Reshaping a nanobody's interface with ferredoxin

The starting design is this nanobody: EVQLVESGGGLVQPGGSLRLSCAASGFAVFAYRRAWFRQAPGKEREFVAESRYFGRTDYGASVVGRFTMSRDDSKNTVYLQMNSLRAEDTAVYYCAATYRDGGEIIPAYWGQGTLVTVSS

It sits against a mostly helical face of its target, ferredoxin: MNQQYQDCLEACKKCLEACNHCFDACLSEEDVKMMADCIRSDRECADACAFAITAMQSNSPHVREICGLCAEICEACADECAKHDHDHCQHCAEACRKCAEECRKMAV

Computed backbone of the complex, before any changes:
Amino acid sequence: MNQQYQDCLEACKKCLEACNHCFDACLSEEDVKMMADCIRSDRECADACAFAITAMQSNSPHVREICGLCAEICEACADECAKHDHDHCQHCAEACRKCAEECRKMAV
Amino acid sequence: EVQLVESGGGLVQPGGSLRLSCAASGFAVFAYRRAWFRQAPGKEREFVAESRYFGRTDYGASVVGRFTMSRDDSKNTVYLQMNSLRAEDTAVYYCAATYRDGGEIIPAYWGQGTLVTVSS
Repeated sequence: MNQQYQDCLEACKKCLEACNHCFDACLSEEDVKMMADCIRSDRECADACAFAITAMQSNSPHVREICGLCAEICEACADECAKHDHDHCQHCAEACRKCAEECRKMAV
Repeated sequence: EVQLVESGGGLVQPGGSLRLSCAASGFAVFAYRRAWFRQAPGKEREFVAESRYFGRTDYGASVVGRFTMSRDDSKNTVYLQMNSLRAEDTAVYYCAATYRDGGEIIPAYWGQGTLVTVSS
């Protein structure tokens, strides 16, 4: 395993887990309509993280570009989740910020 | 190596137009947002515009309606079309590669700047 990938891979795994949890937790909120943008962002971010994990683990020749896209999506998800006071949203926002940071390093 | 290189600055008359370019290299096109800032003599650096790959472009209040930012992602290049120029638009214009943290724009890399002078 490339050591450079290890930090990014760990951040993406944690972000994937946080986004999937937040996605499900948002659907259980009493005012689901209020959470709609967060829900959509969580789904997209989780999918992006899963794609980046696969790209790193398979040594894709496109890892740089895939991680760059993952960084953009995670940044947007972090911004959206940070708007909501729920614990699952704040945890997700933190995980997404860290993931975006690591993915940007991979994209340089 | 990350590089941002601005071009297209110059002298233009009030009411005129100018197009700035910023060519970027050293990072994947999605990794950073692109932004224009400007600094007039004796003033602090001012936000002009920010563009995302898949999102709306945001403009500073002083330039909205007059400036248009566009991008050519195949060349990792962004442009700033400046119309209806005024003396107040005289400044060094900087291109930046940015990201957001808590809603705040964080410039990670800066270009060298290109001078725009609006004068008779």

All structures and outcomes here are computed, so experiments might show different effects. Residues are numbered sequentially along each chain, not by an antibody scheme.

In the binder's CDR1 loop, G26 and A28 meet target R64, F27 rests on V108, F30 covers G68 and L69, Y32 lies against R104, and R33 forms salt bridges with E75 and D79. From CDR2, R52 and F54 engage target E72. From CDR3, Y99 meets target R104 and R100 meets E75. Every mutation below is in the binder and is judged against the parent sequence, the best design so far.

Q: F27 rests on target V108, while A31 grazes G68, R104 and A107. What do F27->Y and A31->Y do together?

A: Predicted affinity falls sharply, and the binder cannot be placed reliably. Tyrosine may be too bulky for the alanine's space, but this trial cannot separate the mutations.

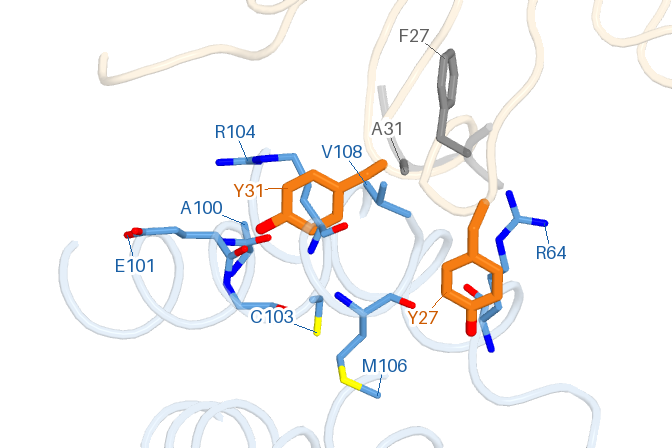
F27->Y and A31->Y overlaid on the parent's pose, with old side chains gray, new ones orange and target residues, including R64, R104 and V108, blue. These views use one predicted model apiece and draw its polar contacts as dashes; some don't hold up in repeat predictions, and the text doesn't count them.

Q: Y109 in CDR3 brushes target V108. How does Y109->H fare?

A: It comes out behind in the prediction, with an uncertain pose. So light an original contact does little to explain the loss.

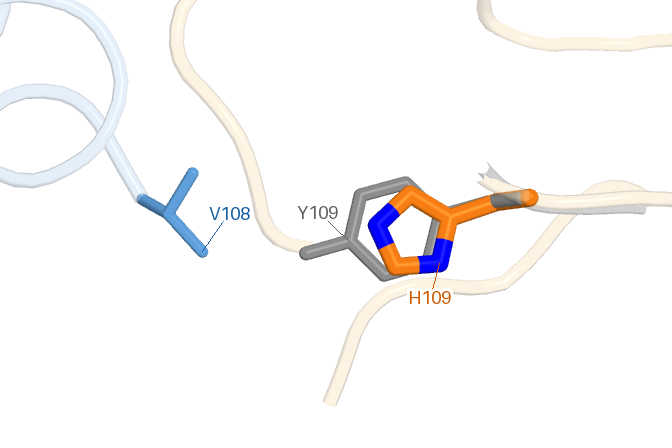
Y109->H beside target V108.

Q: What does F27->A do, removing the ring that rests on target V108?

A: The calculation disfavors it and settles on no dependable arrangement. Alanine is probably too short to cover the hydrophobic valine.

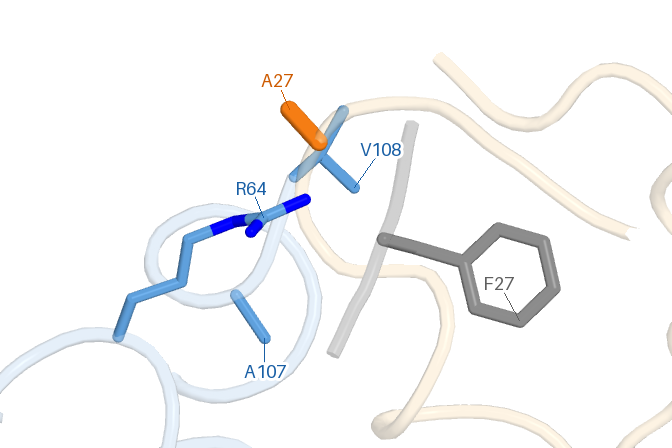
F27->A overlaid on the parent's pose, near target R64, A107 and V108.

Q: The backbone of G26 hydrogen-bonds to target R64. What follows from G26->D?

A: Predicted affinity is far lower, and the placement is unclear. Although aspartate could in principle pair with arginine, the loop may need glycine's small size or backbone freedom here.

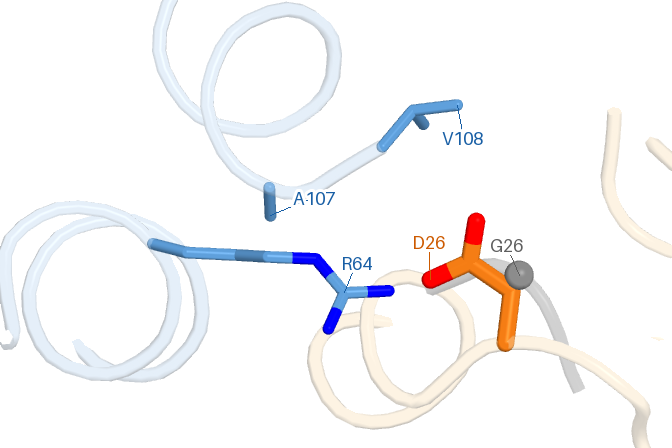
G26->D overlaid on the parent's pose, near target R64, A107 and V108.

Q: Y32 lies against target R104. What happens when Y32->F removes its hydroxyl?

A: Predicted affinity rises, and this becomes the parent sequence. F32 keeps R104 and also contacts V108, although binder R52 loses its salt bridge to E72. A less polar ring plausibly suits the valine and the arginine's hydrocarbon stem.

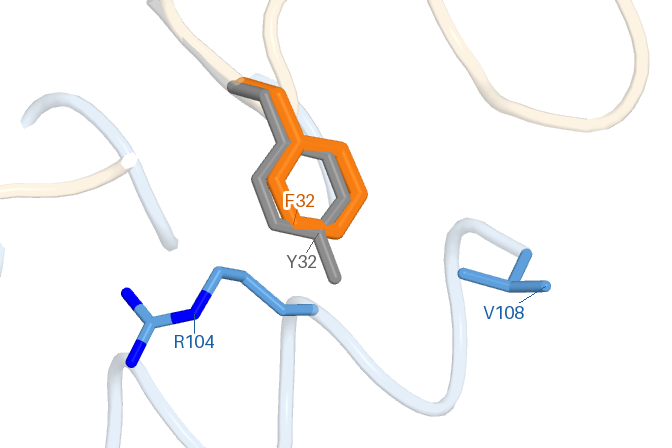
Y32->F with target R104 and V108.

Q: D101 in CDR3 only skims target R97. What is the effect of D101->Y?

A: It is predicted to be harmful, even though tyrosine settles against R97 and the bridge from binder R52 to E72 returns. Losing a negative charge near the arginine may outweigh these added contacts.

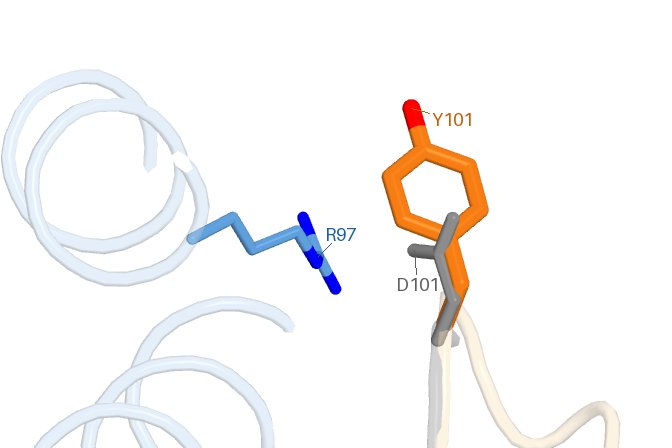
D101->Y beside target R97.

Q: Y53 in CDR2 makes no lasting target contact. Does Y53->S matter?

A: It is favored by the calculation and joins the parent sequence. S53 hydrogen-bonds to target E72, and binder F30 now leans on that glutamate too. The short serine seems to put a hydroxyl where the carboxylate can use it.

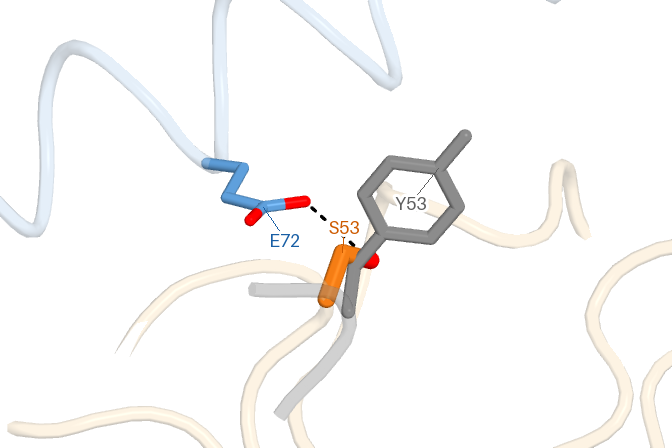
Y53->S beside target E72.

Q: F30 now lies against target L69 and E72. What if F30->G removes its side chain?

A: Predicted affinity is about unchanged, and the parent sequence stays. G30 makes a backbone-to-backbone hydrogen bond with E72, while binder A31 gains contact with R104. These may offset the missing ring.

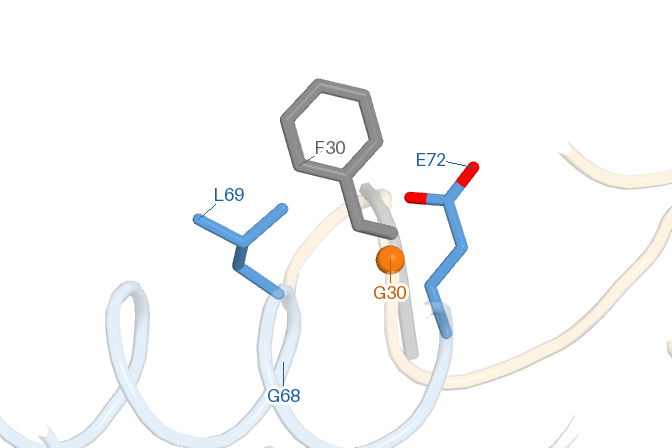
F30->G with target G68, L69 and E72.

Q: What about F30->H at that same spot over target L69 and E72, together with T98->S at a CDR3 position lacking steady target contact?

A: The pair comes out ahead in the prediction, and both are carried forward. H30 stays against L69 and hydrogen-bonds to E72, while S98 still has no steady contact. A polar ring could suit this mixed hydrophobic and acidic patch, but neither mutation is tested alone.

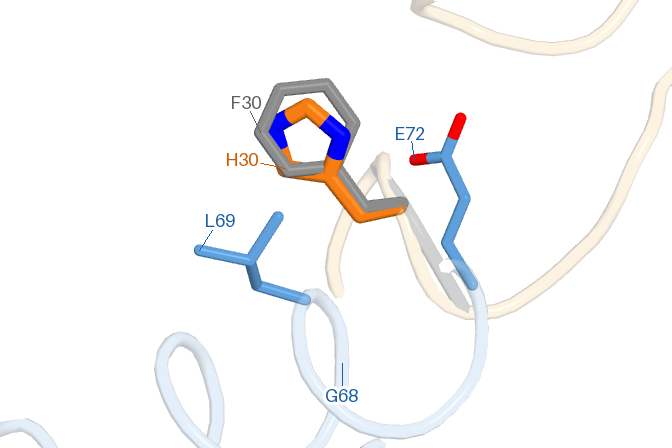
F30->H with target G68, L69 and E72.

Q: F32 lies across target R104 and V108. How does F32->G compare?

A: It is strongly disfavored by the calculation, which finds no trustworthy pose. Removing the ring probably leaves a gap against both residues.

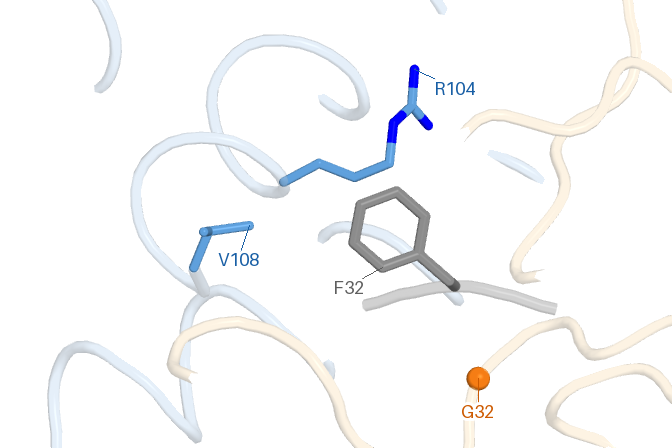
F32->G overlaid on the parent's pose, with target R104 and V108.

Q: And F32->L, which offers target R104 and V108 a branched hydrophobic side chain?

A: Predicted affinity falls steeply. Leucine keeps R104 but loses V108, suggesting that this site needs the ring's reach and flat shape as well as its hydrophobicity.

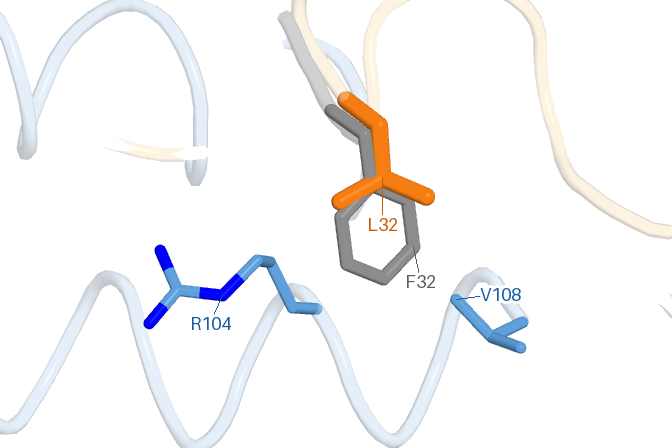
F32->L with target R104 and V108.

Q: R33 rests against target E75 and forms salt bridges with E75 and D79. What does R33->Y do?

A: Predicted affinity is lower. Tyrosine still lies against E75, but the salt bridges are gone, which is the likely cost of a neutral residue facing these acids.

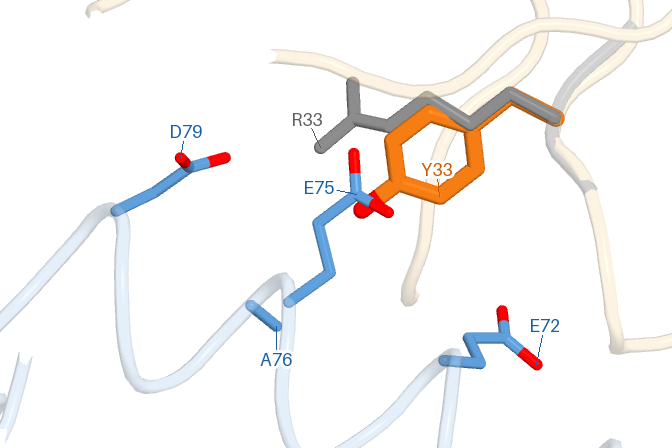
R33->Y with target E72, E75, A76 and D79.

Q: S53 now hydrogen-bonds to target E72 through both backbone and side chain. How does S53->I fare?

A: It comes out behind in the prediction. Isoleucine only grazes E72, and binder R33 loses its packing against E75. The missing hydroxyl and added bulk probably both hinder hydrogen bonding.

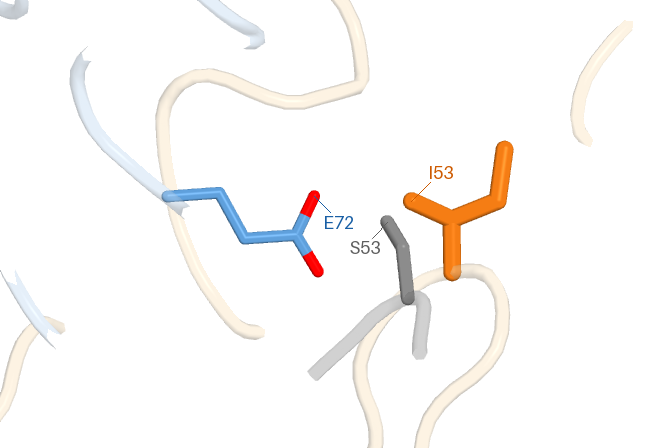
S53->I beside target E72.

Q: F54 rests on target E72 and makes a backbone hydrogen bond to it, while Y109 brushes V108. What comes of F54->I with Y109->I?

A: The pair is predicted to be very harmful. I54 hardly reaches E72, I109 has no lasting contact, and binder F32 loses V108. Both patches appear to loosen, though each mutation's share is unknown.

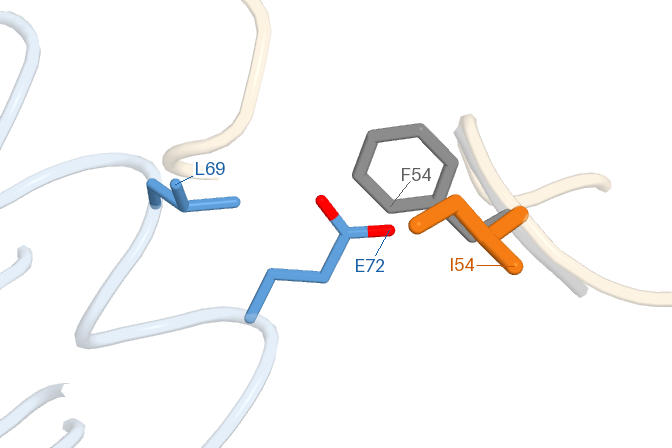
F54->I with target L69 and E72.

Q: Y99 lies against target R104, and R100 makes a backbone hydrogen bond to E75. What happens with Y99->D and R100->Y?

A: This variant comes out far behind in the prediction, without a reliable placement. Losing the ring against R104 or the positive charge near E75 could each contribute.

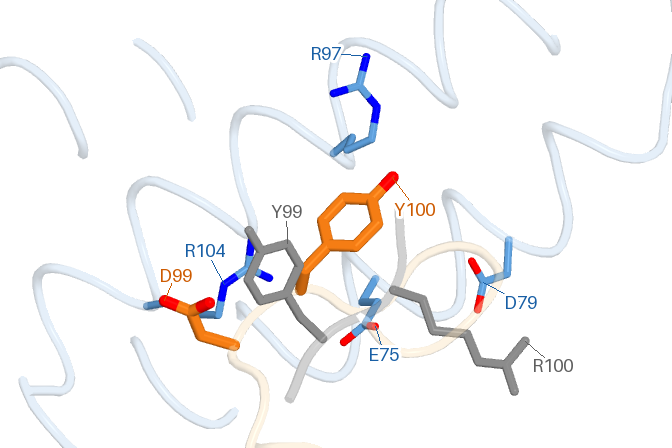
Y99->D and R100->Y overlaid on the parent's pose, with target E75, D79, R97 and R104.

Q: F27 contacts target V108, and F54 contacts E72. What do F27->Y and F54->L do together?

A: Predicted affinity is much lower. Y27 lies against target E65 instead, and L54 against D79. The changed partners suggest that the binder has shifted, which cannot be pinned on either mutation alone.

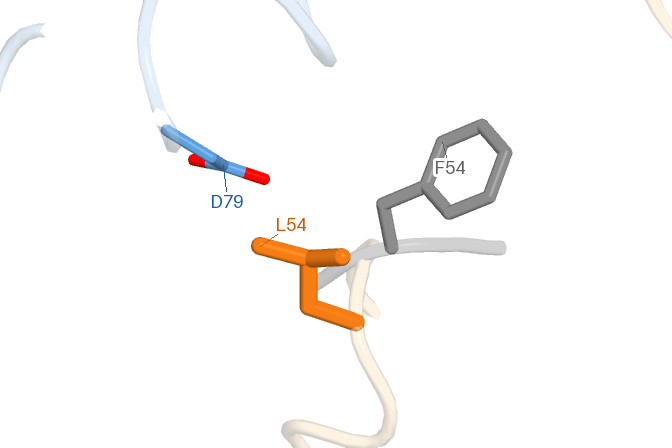
F54->L near target D79, with the parent binder overlaid on the new pose.

Q: What does R33->L do in place of the arginine that pairs with target E75 and D79?

A: The calculation disfavors it heavily. Leucine, like tyrosine, keeps contact with E75 but forms no salt bridges, again pointing to the value of positive charge. The contacts do not explain why leucine costs more.

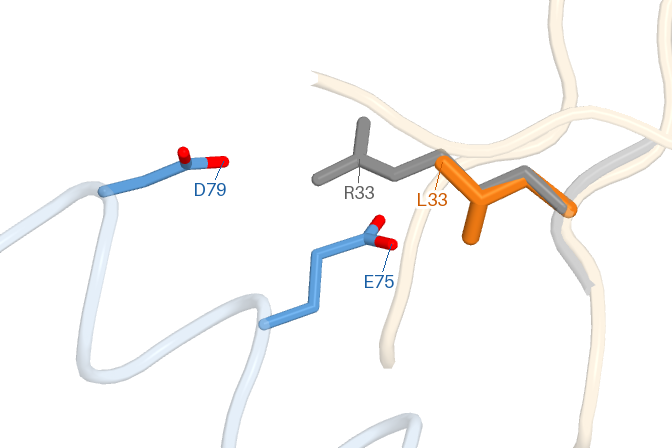
R33->L with target E75 and D79.

The best design overall carries F30->H, Y32->F, Y53->S and T98->S. It comes out far ahead of the start in the prediction, with a confidently modelled interface.

Its sequence is: EVQLVESGGGLVQPGGSLRLSCAASGFAVHAFRRAWFRQAPGKEREFVAESRSFGRTDYGASVVGRFTMSRDDSKNTVYLQMNSLRAEDTAVYYCAASYRDGGEIIPAYWGQGTLVTVSS

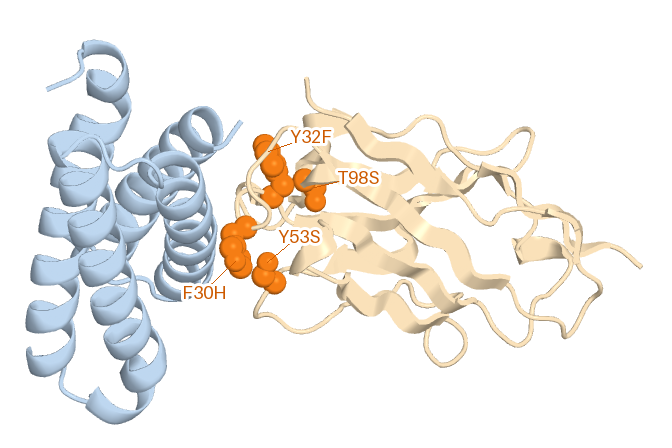
The final complex, with the target pale blue, the binder pale orange and the side chains changed from the start as orange spheres.

Q: What does this target want from a binder?

A: Around target R104 and V108, the predictions favor aromatic packing, with phenylalanine at binder positions 27 and 32 and Y99 alongside. Along the acidic stretch, they favor positive charge and hydrogen-bond donors: R33 for target E75 and D79, and a small polar S53 for E72. Binder H30 and F54 also engage E72, although position 30 tolerates glycine. The evidence for H30, S98, F54, Y99 and R100 comes only from paired mutations.

The predictions also favor keeping binder G26, Y109 and D101, the last of which forms a salt bridge with target R97 in the final model. They argue against removing the rings at 27 or 32, putting a bulky side chain at 53, or trading the charges at 33 and 101 for neutral packing.